The target is A-type ATP synthase subunit F from Archaeoglobus fulgidus.

Target sequence: MKKLAVVGDPDFTIGFMLAGISDIYEVTSDEEIVKAVEDVLKRDDVGVVIIKQEYLKKLPPVLRREIDEKVEPTFVSVGGTGGVEEIREKIRKAIGVDLWK

Starting antibody Fv, numbered sequentially along each chain: VH: QVQLVQSGAEVKKPGASVKVSCKASGYTFTDYVIHWVRQAPGQGLEWIGYIIIKQDRTYYNQKFKNRVTMTRDTSTSTAYMELSRLRSEDTAVYYCARLGDPLLSGGFLLDIWGQGTTLTVSS VL: DIQMTQSPSSLSASVGDRVTITCKASQSVHEIFPTTYNWYQQKPGKAPKLLIYAVSNLQSGVPSRFSGSGSGTDFTLTISPVQAEDFATYYCQQIDPYRATFGAGTKLELK

Nothing here is measured in a lab: the structures are modelled, and every effect is judged from those predictions.

The first mutant is heavy-chain Y32H, in CDR-H1, where Tyr32 has no steady contact with the target. The change is predicted to be neutral for binding. His32 makes no lasting contact either, which probably explains the indifference. The starting design remains the running best.

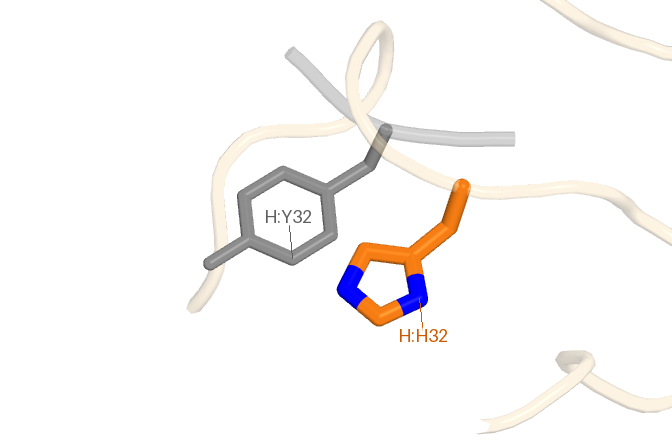
Heavy-chain Y32H, with the old side chain gray and the new one orange; target residues, blue in these close-ups, are too distant to be drawn here. Dashes in these pictures mark polar contacts in a single prediction; the discussion ignores those that don't recur across predictions.

Next, heavy-chain L104S in CDR-H3 comes with light-chain V29K in CDR-L1. Neither original residue steadily touches the target. When both are introduced, predicted binding is essentially unchanged. The new residues also lack steady contacts, but the pose shifts: heavy-chain Lys54 and Gln55 gain hydrogen bonds to the target backbone, while Arg57 and Tyr59 leave target Ile14. These gains and losses may cancel, and the pair is dropped.

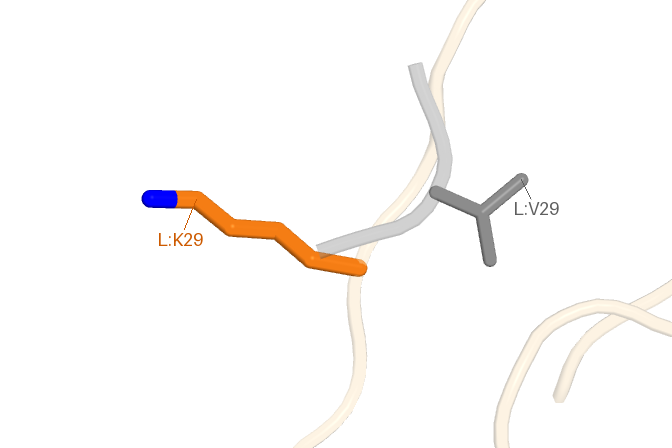
Light-chain V29K, with the old binder laid onto the new pose and no target residue near enough to draw.

Heavy-chain V33I and L103F enlarge two hydrophobic residues: Val33 in CDR-H1 rests on target Leu18, and Leu103 in CDR-H3 on target Val97. This mutant is expected to lose affinity. It has no reliably modelled pose, so crowding is only a guess, and neither change can be blamed alone.

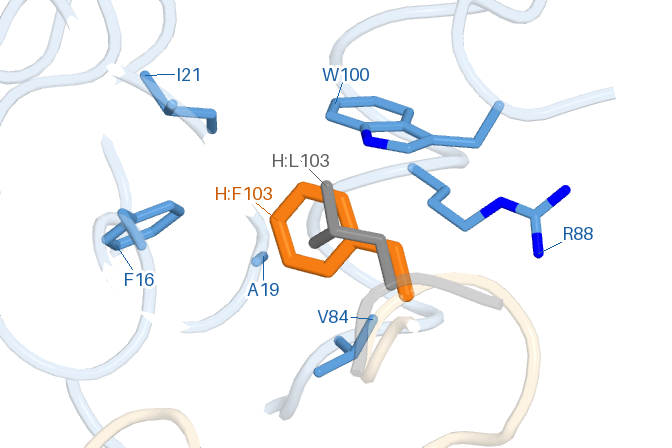
Heavy-chain L103F near target Phe16, Ala19, Arg88 and Trp100, with the old binder overlaid on the new pose.

Light-chain D96W replaces a CDR-L3 aspartate that only grazes target Leu18. The change badly hurts predicted binding. The antibody can no longer be placed on the target with confidence. Possibly the bulky indole does not fit, or the loop needs the aspartate to hold its shape.

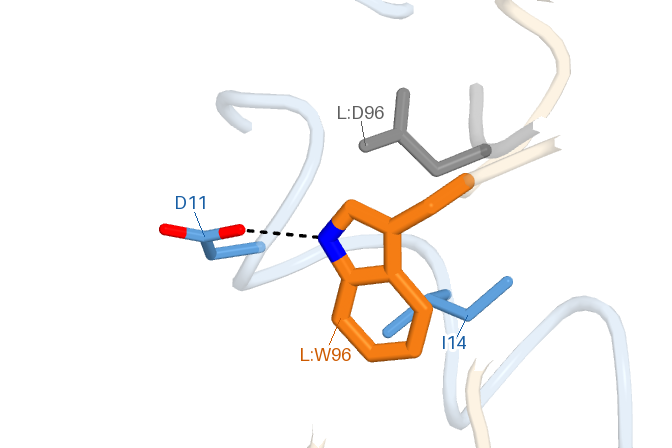
Light-chain D96W near target Asp11 and Ile14, with the old binder overlaid on the new pose.

Light-chain F33N removes a CDR-L1 ring that lies against Gly15 and Phe16 on a target helix. With this change, modelled binding is weakened. The antibody sits differently, and Asn33 merely brushes target Asp11. Glycine leaves a flat patch on a helix, which a ring probably covers much better than a small polar amide.

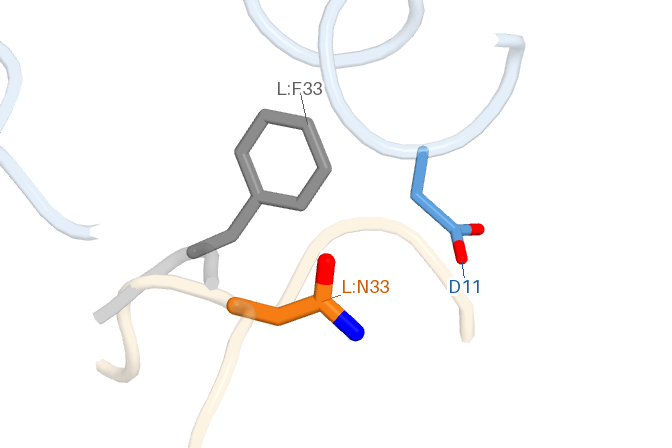
Light-chain F33N and target Asp11, with the old binder overlaid on the new pose.

Next door, light-chain P34F replaces a proline touching target Leu99 and Trp100. The mutant is predicted to keep about the affinity of the running best. Phe34 touches the same loop residues, and new contacts with target Lys101 come as heavy-chain Arg57 lets go of target Pro10 and Ile14. The larger ring seems to bring no net benefit, so proline stays.

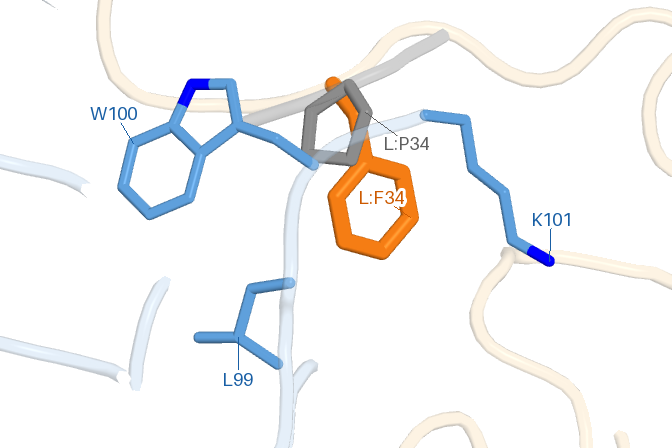
Light-chain P34F beside target Leu99, Trp100 and Lys101.

Heavy-chain Y32H returns, now with heavy-chain Q55F in CDR-H2. Tyr32 has no steady partner, while Gln55 leans on target Met17. Together, the changes help predicted binding. Phe55 keeps target Met17 and adds Ser22, while His32 still makes no steady contact. Since Y32H alone is neutral, Q55F probably supplies the gain, as an aromatic ring suits methionine's nonpolar, sulfur-containing side chain. Both changes enter the running best.

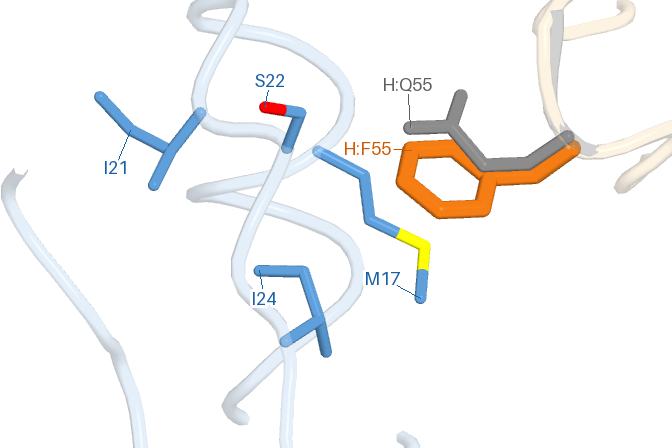
Heavy-chain Q55F with target Met17, Ile21, Ser22 and Ile24.

Heavy-chain Y50F takes the hydroxyl off a CDR-H2 tyrosine that sits against target Ile14 and Leu18. When it is introduced into the running best, computed binding is weakened. Phe50 keeps both partners, so its own contacts do not explain the loss. Light-chain Tyr98 does lose its hydrogen bond to the backbone of target Asp11, suggesting that the missing hydroxyl helps organize nearby loops.

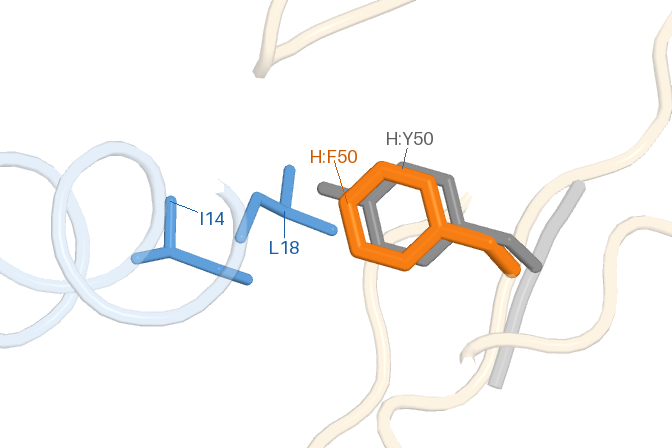
Heavy-chain Y50F with target Ile14 and Leu18.

Heavy-chain L99F alters a CDR-H3 leucine that only just reaches target Leu18 in the running best. The mutant is expected to have roughly the same affinity. Phe99 makes fuller contact with that target leucine, but light-chain Ile32 comes off target Phe12. The extra bulk appears to be tolerated without paying off, and Leu99 is retained.

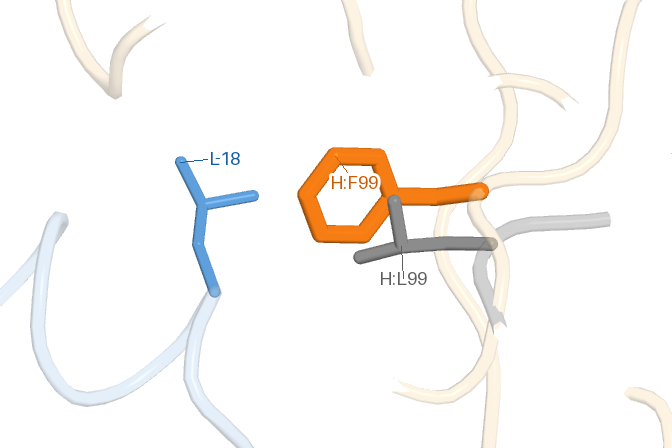
Heavy-chain L99F beside target Leu18.

Heavy-chain L109N swaps a CDR-H3 leucine with no steady target contact for a polar residue. The change slightly helps predicted binding and is kept. Asn109 does not engage the target either, although light-chain Ile32 picks up target Phe16. Any benefit is probably indirect, perhaps through loop shape.

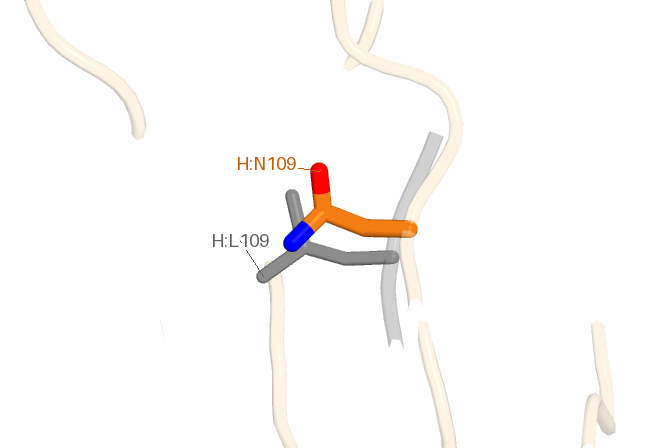
Heavy-chain L109N, with no target residue close enough to show.

Heavy-chain L104R puts a long, positively charged side chain in CDR-H3, where Leu104 still has no stable partner. With it in the running best, predicted binding is greatly improved. Arg104 lies against target Trp100 and hydrogen bonds to that residue's backbone, while its own backbone bonds to target Arg88. Heavy-chain Leu103 also gains a backbone hydrogen bond to target Arg88, and heavy-chain Lys54 bonds to the backbone of target Gly20. Arginine's reach, flat tip and hydrogen bond donors plausibly let it anchor CDR-H3 to the target's tail. The change is carried forward.

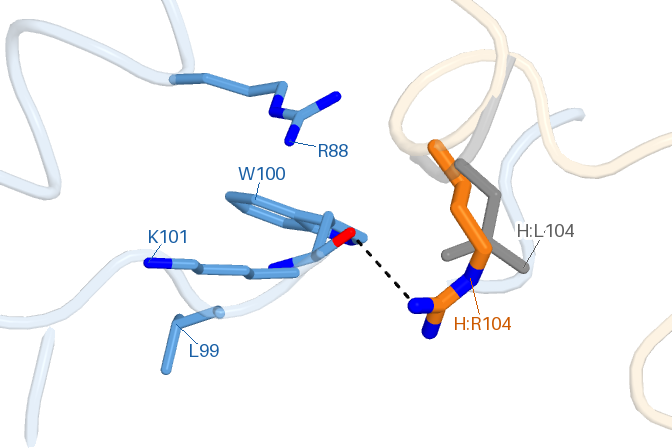
Heavy-chain L104R with target Arg88, Leu99, Trp100 and Lys101, the old binder overlaid on the new pose.

Light-chain A100S adds a hydroxyl to a CDR-L3 alanine that makes no lasting target contact. The mutant is predicted to gain a little affinity and becomes the running best. Ser100 has no steady partner either. Heavy-chain Tyr59 gains target Ile14 while light-chain Pro97 loses target Leu18, a trade that does not clearly explain the gain.

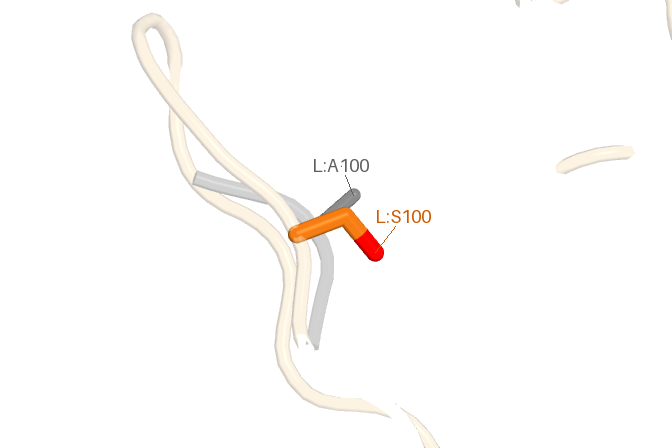
Light-chain A100S, with no target residue within drawing range.

Light-chain Y98R replaces a CDR-L3 tyrosine that hydrogen bonds to target Asp11 and touches Ile14. The change is about neutral for computed binding. Arg98 forms a salt bridge with target Asp11, but both this position and heavy-chain Tyr59 lose target Ile14. The charge pair may only repay the lost packing, so tyrosine stays.

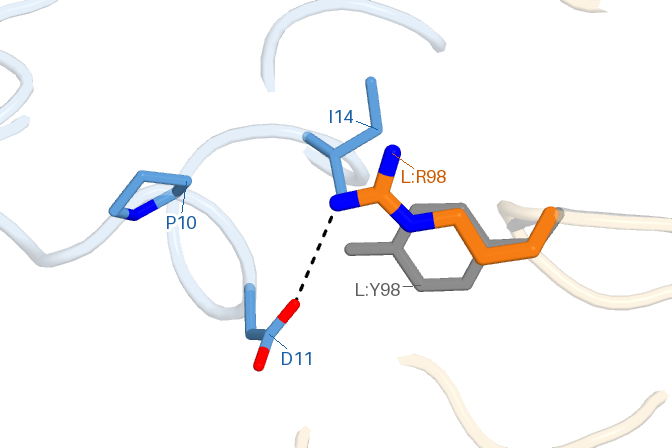
Light-chain Y98R with target Pro10, Asp11 and Ile14.

Heavy-chain R104S shortens the CDR-H3 residue that engages target Arg88 and Trp100. When it is introduced, predicted binding is weakened. Ser104 keeps the backbone hydrogen bond to target Arg88 but loses both the packing and the hydrogen bond with Trp100. Since leucine also fails to engage that tryptophan, the arginine side chain itself likely matters.

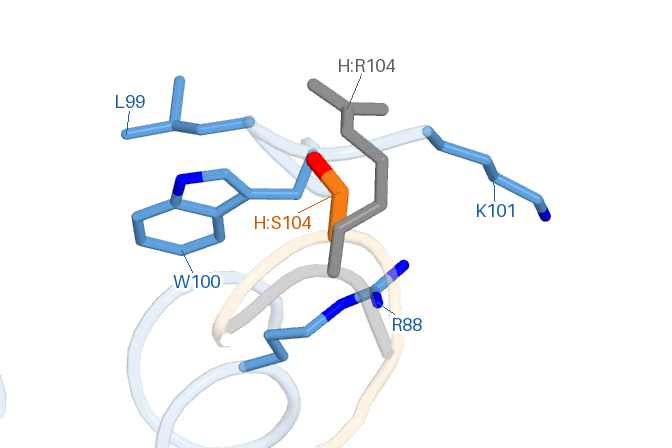
Heavy-chain R104S with target Arg88, Leu99, Trp100 and Lys101.

The best design overall carries heavy-chain Y32H, Q55F, L104R and L109N plus light-chain A100S, and is predicted to bind far better than the start.

Final sequence: VH: QVQLVQSGAEVKKPGASVKVSCKASGYTFTDHVIHWVRQAPGQGLEWIGYIIIKFDRTYYNQKFKNRVTMTRDTSTSTAYMELSRLRSEDTAVYYCARLGDPLRSGGFNLDIWGQGTTLTVSS VL: DIQMTQSPSSLSASVGDRVTITCKASQSVHEIFPTTYNWYQQKPGKAPKLLIYAVSNLQSGVPSRFSGSGSGTDFTLTISPVQAEDFATYYCQQIDPYRSTFGAGTKLELK

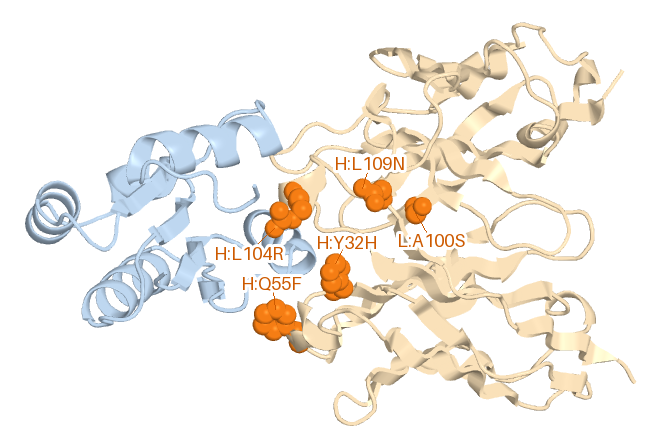
The final complex, with the target pale blue, the binder pale orange and side chains that differ from the start as orange spheres.

For this target, the predictions favor hydrophobic cover over its helical face from Phe12 to Ala19. Heavy-chain Val33, Tyr50, Ile52, Leu99, Pro102 and Phe108 surround target Leu18, while light-chain Ile32 and Phe33 cover target Phe16. They also favor an aromatic ring at heavy-chain 55 against target Met17 and, most strongly, arginine at heavy-chain 104 against target Trp100. Polar contacts complete the interface, with heavy-chain Arg57 pairing with target Glu26 and light-chain Tyr98 with target Asp11.

The predictions argue against a small polar residue at light-chain 33 or heavy-chain 104, removing the hydroxyl of heavy-chain Tyr50, enlarging heavy-chain 33 and 103 together, and especially tryptophan at light-chain 96. Larger side chains that only touch the same partners, as at light-chain 34 and heavy-chain 99, bring no predicted gain.